# Reading a minibinder's interface with EthR

The target is EthR, an HTH-type transcriptional regulator from Actinomadura: MGVTVPTHRRLPRGRHALPPDEVARTQRARLFLAMAQAMSRQGFAATSVGDVLKLAGVSRQTFYQLFSSKLDCFMATFDAATELLEARLNEAVEGAGTPLERFERAIDAYVTSLASEPGYARLFLVEAHAAGPEAITRRLQFQYRLADRIAGLFDSGSEDARFACRTIAAAVASMVVGPLLDDDPEGLRQLAADMTRHVRRLSECGVL

The starting design is a 75-residue minibinder: MSREELREKAIEALERLARKYEEGELKISPSLYEFLQGLADIAKESGDDSSIFSAPMLSFFVVYDALRRVRRRRR

Folding the sequences together gives this model.
């Protein structure tokens, strides 16, 4: 599951040639960037391993040393993008503020992240269904974690509140797709504002 | 901001994130850490490889690092 390379033993910077583990790390990153670019341009179904190799400047032998398949590479890219987004959302909710103010910071960070990284956003939100059930499951698991975080912000333990948080997370995941496909960052910002107002009303009426 | 300025800021941000992970201050997977290190390696490469490393990606890391610096100055 995790990387076994000891991180505390990293070689100093400034050397003439990269050690073998750093070469593999660089090639993996090239493949991740290439996969995200392919998703932005043509999507999962239309992308071959050969297309990814050309974009990354990586040999077929190296690809298969690092990944077992196109799907394996896609899933690794998907997981990295998801974790980076999640780390950013976690930081946005930290600090002082009412539950609603913290929610507003989180949804603003969410739409800002999607707007600044459309290749990864498309990979995460659009191409998962073309990649198949494992990708869909991972996206749904992320949605459920977001719903749990929202419920935690409002300290709402009832089943009705948890269901409302799940509907909020699901609605956001669906509603960002249009503005993303249209390259419409203003639409994303408007969505964040509209959802913040919606969540405010749910809190005021006692649902949250 | 020029592409070269953005690239330099991205390298600084990526290296800072790597140090935080190594010090136990950034809770991310070893796999994500390796990815961030790979991005830093790519960003340091000269010349023709710059086309692989998109400007939006560089901006993302600069924004991410800036947000963390603001948080640390709240005293």
């Amino acid at each position: 599951m995790g990387v076994t390379v000891p991180t505390h033993r990293r070689l100093p910077r400034g050397r003439h040639a990269l050690p073998p583990d750093e070469v593999a790390r660089t090639q993996r990153a090239r493949l991740f960037l290439a996969m995200a670019q392919a998703m932005s341009r043509q999507g999962f179904a239309a992308t071959s391993v050969g297309d990814v190799l050309k974009l990354a400047g990586v040999s077929r032998q190296t690809f298969y040393q690092l990944f077992s398949s196109k799907l394996d590479c896609f899933m690794a890219t998907f997981d990295a993008a998801t974790e980076l987004l999640e780390a950013r959302l976690n930081e946005a909710v930290e600090g002082a503020g009412t539950p609603l103010e913290r929610f507003e910071r989180a949804i603003d960070a969410y739409v800002t992240s999607l707007a600044s990284e459309p290749g990864y956003a498309r990979l995460f939100l659009v191409e998962a269904h073309a990649a198949g059930p494992e990708a869909i499951t991972r996206r749904l698991q992320f949605q459920y974690r977001l719903a749990d975080r929202i419920a935690g912000l409002f300290d709402s333990g009832s089943e009705d509140a948890r269901f409302a948080c799940r509907t909020i997370a699901a609605a956001v995941a669906s509603m960002v797709v249009g503005p993303l496909l249209d390259d419409d960052p203003e639409g994303l910002r408007q969505l964040a504002a509209d959802m913040t107002r919606h969540v405010r009303r749910l809190s005021e009426c006692g649902v949250l | 901001m020029s592409r070269e300025e953005l690239r330099e800021k991205a390298i600084e941000a990526l290296e800072r994130l790597a140090r935080k992970y190594e010090e136990g201050e950034l809770k991310i997977s070893p796999s994500l850490y390796e990815f961030l290190q790979g991005l830093a390696d790519i960003a340091k490469e000269s010349g023709d490889d710059s086309s692989i490393f998109s400007a939006p990606m560089l901006s993302f890391f600069v924004v991410y690092d800036a947000l963390r610096r603001v948080r640390r100055r709240r005293r």

The site is largely helical. On the target, Ala29, Phe32, Leu33, Ala80 and Leu84 offer nonpolar surface, accompanied by charged residues including Arg25, Arg30, Glu83, Arg88 and Glu91. The binder meets them mainly through helices 2 and 3 and nearby loops. Every structure and outcome here comes from computation, not experiment.

Each design modifies the current lead, initially the starting sequence, and is compared with it. Substitutions always belong to the binder.

## The face of helix 2

Problem: Binder Asp41 forms a salt bridge with target Arg25, and both hydrogen-bonds to and packs against target Thr26. Binder Lys44 has no steady partner. Up, down or flat: what do Asp41Met and Lys44Leu together do to predicted binding?

Solution: Sharply down, with no reliable binding mode. Methionine cannot supply aspartate's negative charge, a plausible cause, although the two substitutions cannot be judged separately.

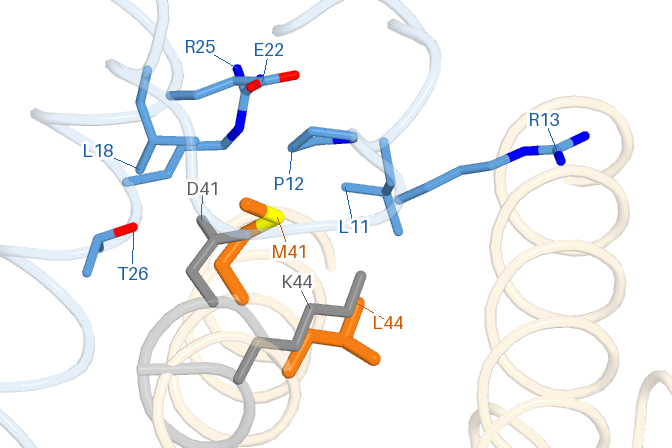
Asp41Met and Lys44Leu near target Glu22, Arg25 and Thr26, with old side chains gray, new ones orange and target residues blue. Here and below, any dashes link polar atoms that lie close in one sampled model; a bond that most other predictions lack is treated as absent in the text.

Problem: Binder Leu32 rests against target Ala80, Glu83 and Leu84. Which direction does modelled binding move with Leu32Lys?

Solution: Steeply downward, and the binder cannot be placed with confidence. Lysine might seem a partner for Glu83, but it probably brings charge into a spot better suited to nonpolar packing.

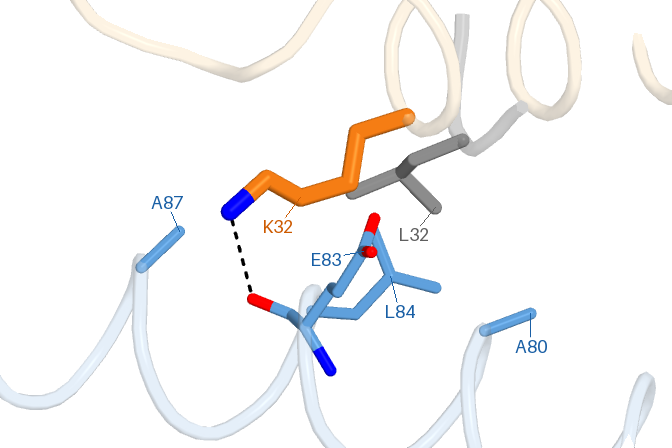
Leu32Lys with target Ala80, Glu83, Leu84 and Ala87.

## Early in helix 3

Problem: Binder Pro56 only grazes target Ser116 and Glu117. Is Pro56Thr predicted to strengthen or weaken binding?

Solution: Predicted to weaken it greatly, leaving the complex uncertain. Such light contacts do not explain the loss. Proline restricts the backbone and may help set the start of this helix.

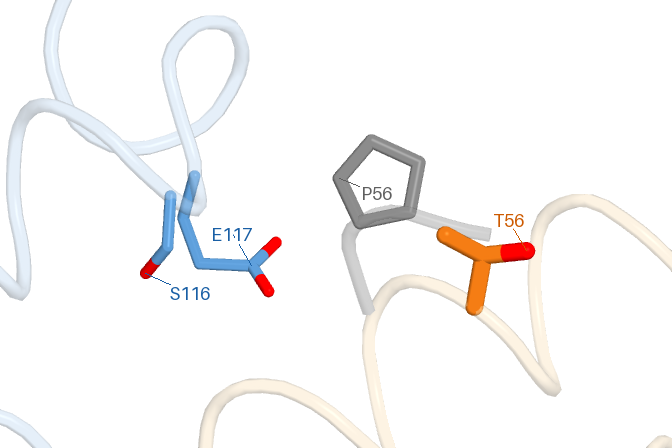
Pro56Thr, laid onto the earlier design's pose, beside target Ser116 and Glu117.

Problem: Would Pro56Gly, at that same lightly touching position, hurt the binder's predicted grip?

Solution: Yes, it is expected to weaken it. Glycine just brushes target Glu117, and the binder shifts. Binder Phe35 gains packing with target Ala80, binder Val63 with target Arg88, and binder Arg71 forms a salt bridge to target Glu91. These gains do not compensate, perhaps because glycine, like threonine, lacks proline's rigidity.

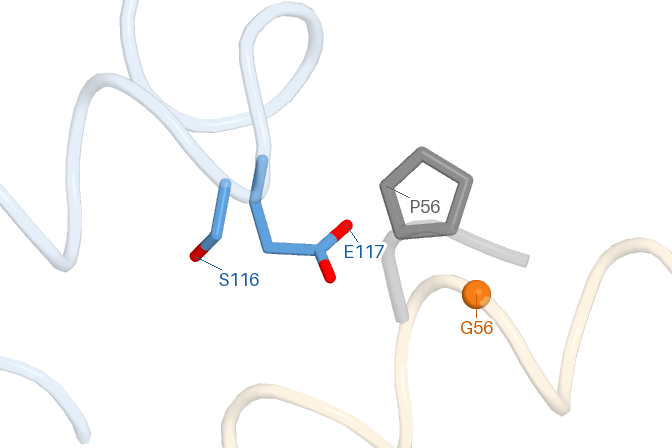
Pro56Gly beside target Ser116 and Glu117.

## Helix 1 and the following loop

Problem: Binder Glu22, in helix 1, makes no lasting contact with the target. Does Glu22Tyr send predicted binding up, send it down or leave it flat?

Solution: Down. The tyrosine reaches target Val5, near the chain's N-terminus, and the pose shifts. Reaching this outlying residue may disturb the fit elsewhere, but the contacts leave the cause open.

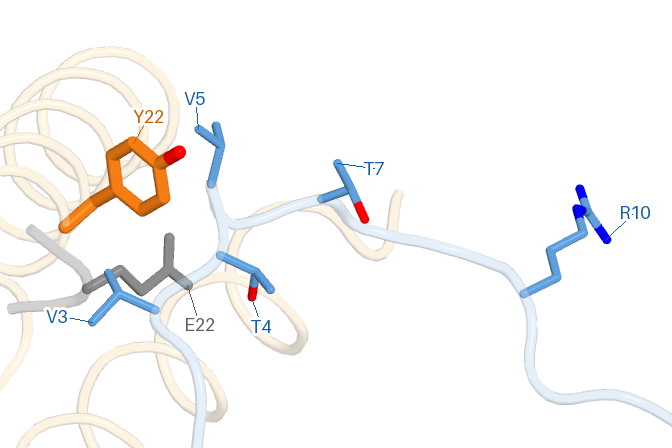
Glu22Tyr near target Val3, Thr4, Val5, Thr7 and Arg10.

Problem: Binder Ile28 lies in the loop, in faint contact with target Glu83. Which way does computed binding move with Ile28Tyr?

Solution: Far downward, with no dependable pose. The old contact explains little. A bulky ring might disturb the loop, where neighboring binder Ser29 hydrogen-bonds to Glu83.

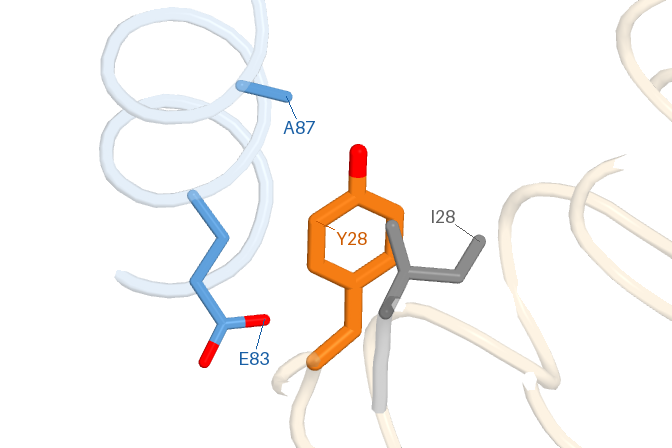
Ile28Tyr near target Glu83 and Ala87.

## Helices 2 and 3 at the middle of the site

Problem: Binder Phe35, in helix 2, lies against target Ala29 and Phe32. Binder Val63, in helix 3, scarcely reaches target Arg88. Are Phe35Tyr and Val63Glu together predicted to strengthen or weaken binding?

Solution: Predicted to strengthen it, so this design becomes the current lead. The pose shifts, and Tyr35 keeps both packing partners, adds target Ala80 and hydrogen-bonds to target Tyr120. Glu63 forms a salt bridge with Arg88. Each substitution offers a polar group to a suitable partner, which probably helps, but neither can be credited alone. Both carry forward.

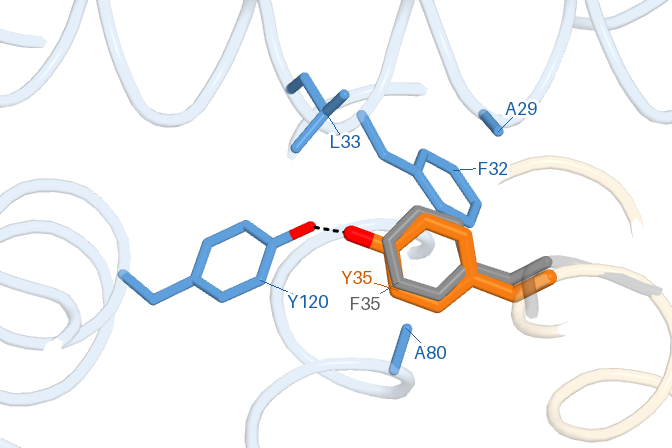
Phe35Tyr among target Ala29, Phe32, Leu33, Ala80 and Tyr120.

Problem: In the current lead, binder Ser31 has no consistent partner, while binder Leu32 packs against target Glu83 and Leu84. Would Ser31Asn with Leu32Tyr hurt the modelled grip?

Solution: Yes, it is predicted to loosen it badly, and no trustworthy arrangement emerges. Taken with the lysine result, this suggests that position 32 suits a compact nonpolar side chain, though Asn31 may share the blame.

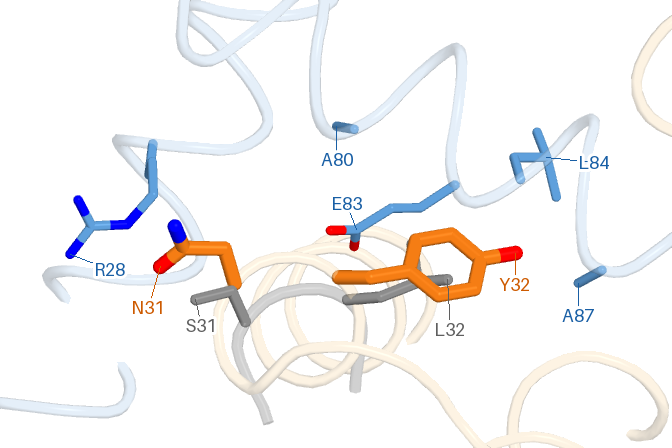
Ser31Asn and Leu32Tyr near target Arg28, Ala80, Glu83, Leu84 and Ala87.

## Helix 2 beside target Arg25

Problem: Binder Asp41 still holds target Arg25 by a salt bridge and target Thr26 by a hydrogen bond and packing. Asp41Glu keeps the charge and adds one methylene. Is predicted binding up, down or flat?

Solution: Down. Glu41 loses the salt bridge and hydrogen bond and merely skims Thr26, although binder Glu34 now packs against Arg25. Charge alone seems insufficient: the shorter aspartate probably places its carboxylate where both partners can use it.

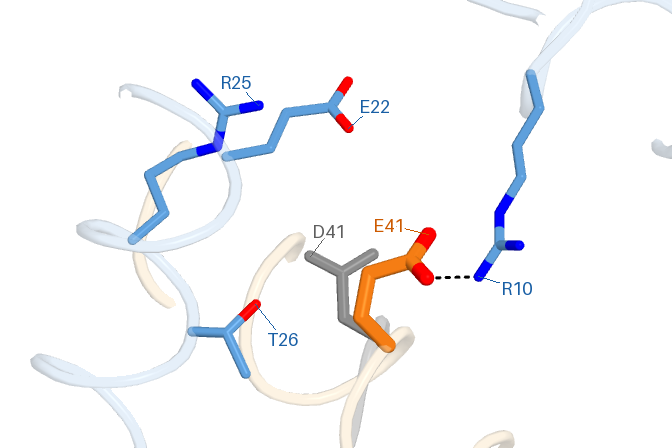
Asp41Glu near target Arg10, Glu22, Arg25 and Thr26.

Problem: Binder Gln37 leans against target Arg25. In which direction does Gln37Tyr move expected binding?

Solution: Strongly downward, and the binder's placement becomes doubtful. Aromatic rings can stack on arginine, but this one may be too bulky or rigid for the space.

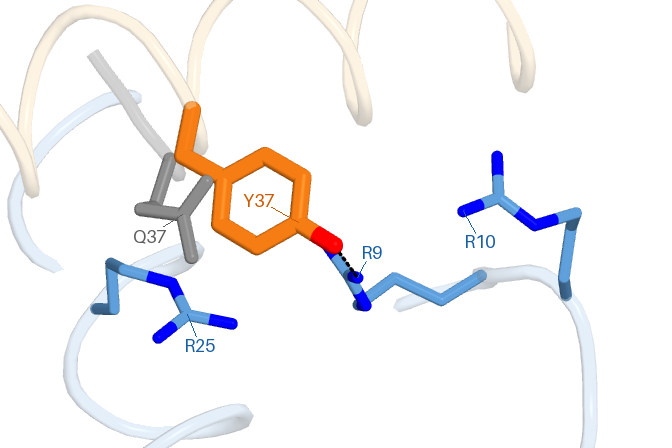
Gln37Tyr near target Arg9, Arg10 and Arg25.

## Helix 3 beside target Glu91

Problem: In the current lead, binder Arg71 makes a salt bridge with target Glu91 and packs against target Glu94. Should we predict stronger or weaker binding for Arg71Tyr?

Solution: Weaker. Tyrosine makes only glancing contact with target Glu91, Glu94 and Arg105. Binder Asp48 gains a salt bridge to target Arg30, but binder Glu63 loses its bridge to target Arg88, and binder Met57 stops packing against target Tyr120. This acidic patch likely prefers a long, positive side chain.

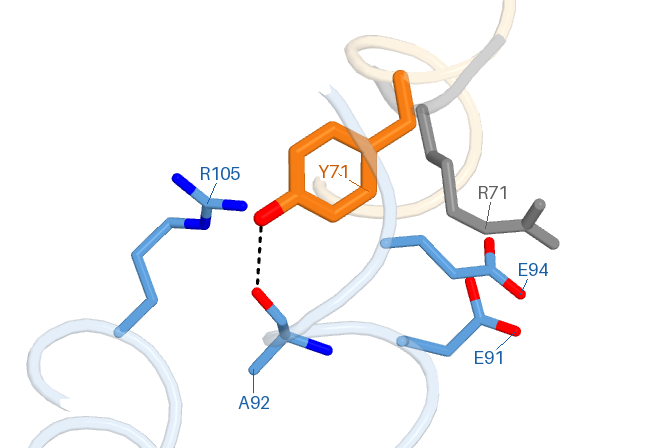
Arg71Tyr with target Glu91, Ala92, Glu94 and Arg105.

Problem: One turn earlier, binder Arg68 packs against target Glu91 and forms a salt bridge with it. Would Arg68His harm the predicted hold on the target?

Solution: Yes, the computed loss is large. Histidine hardly reaches Glu91, and binder Asp41 also loses its packing against target Thr26. Shorter and mostly uncharged at neutral pH, histidine probably lacks both the reach and the charge needed here.

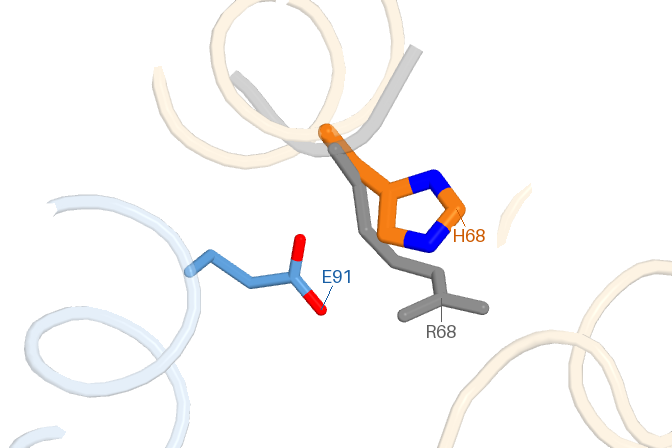
Arg68His beside target Glu91.

## Helix 2 and its loop, facing target Arg25 and Arg30

Problem: Binder Glu34 only brushes target Arg25, while binder Glu45, in the loop, forms a salt bridge with target Arg30. Up, down or flat: where do Glu34Gln and Glu45Asp together take predicted binding?

Solution: A long way down, with no convincing pose. One substitution removes a negative charge near an arginine, and the other shortens a salt-bridging side chain. Either could be responsible, or both.

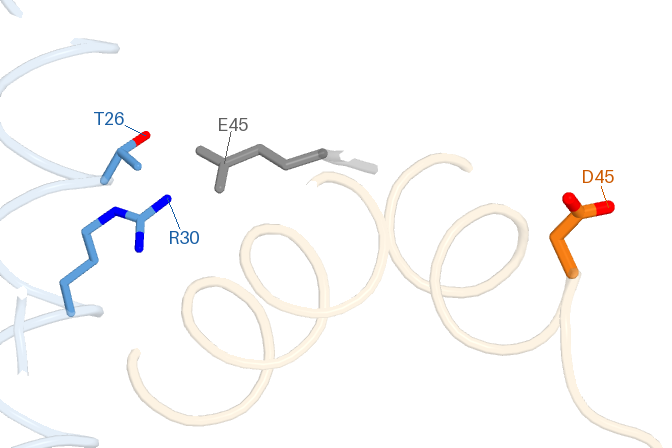
Glu45Asp, laid onto the earlier design's pose, near target Thr26 and Arg30.

Problem: Return to binder Gln37, resting against target Arg25. Which way does modelled binding go with Gln37His?

Solution: Sharply downward, again without a reliable complex. Histidine is smaller than tyrosine, so a flat, rigid ring may be the difficulty, more than size alone.

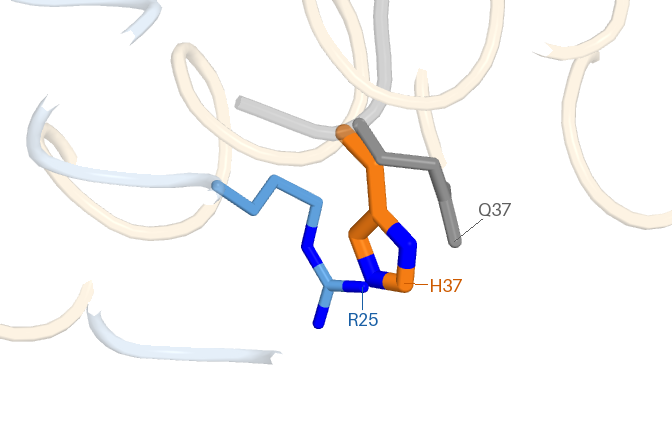
Gln37His beside target Arg25.

Problem: The current lead retains that packing between binder Gln37 and target Arg25. Is Gln37Leu predicted to strengthen or weaken binding?

Solution: Predicted to strengthen it greatly, and this design becomes the current lead. Leu37 packs against the same arginine, so the identity of its partner does not explain the gain. Leucine may fit arginine's hydrocarbon stem better than an amide or either ring, and it also favors helices. In this model, binder Glu34 forms a salt bridge with Arg25 as well.

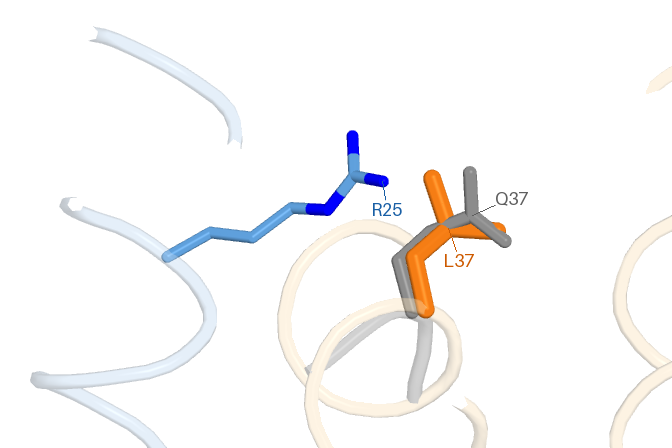
Gln37Leu beside target Arg25.

## What this target wants

The best design overall carries Phe35Tyr, Gln37Leu and Val63Glu: MSREELREKAIEALERLARKYEEGELKISPSLYEYLLGLADIAKESGDDSSIFSAPMLSFFVEYDALRRVRRRRR

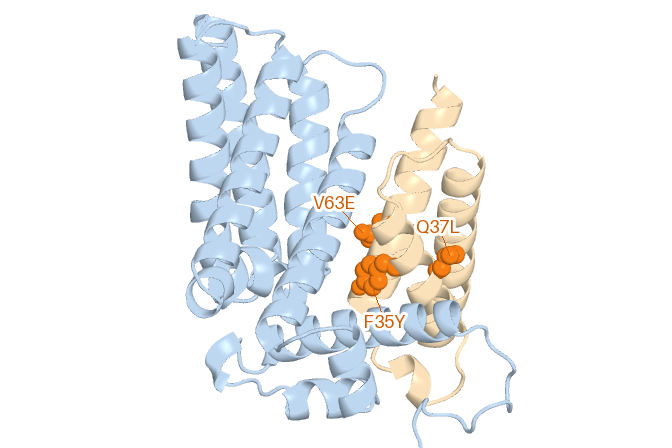
The whole final complex, with the target pale blue, the binder pale orange and side chains that differ from the start as orange spheres.

Its interface is confidently modelled, and its predicted binding far exceeds that of the starting design.

The predictions favor a largely nonpolar center. Binder Leu32 meets target Leu84, while binder Tyr35 packs against target Ala29, Phe32 and Ala80 and hydrogen-bonds to target Tyr120. Binder Leu39, Ile52, Phe53 and Met57 cover target Leu33, and binder Phe60, Phe61 and Tyr64 gather on target Leu84, although these seven positions remain untested.

Around that center, the predictions favor complementary charges of suitable length. Target Arg25 takes binder Asp41 and Glu34, with aliphatic Leu37 alongside. Target Arg30 takes binder Glu45, and target Arg88 takes binder Glu63, whose benefit is not separated from that of Tyr35. The patch around target Glu91 and Glu94 suits arginine at binder positions 68 and 71.

On the binder, the predictions argue against rings at position 37, lysine at 32, a longer acid at 41, and tyrosine at 22 or 28. They also favor keeping Pro56, which suggests that a residue can matter even when its contact with the target is slight.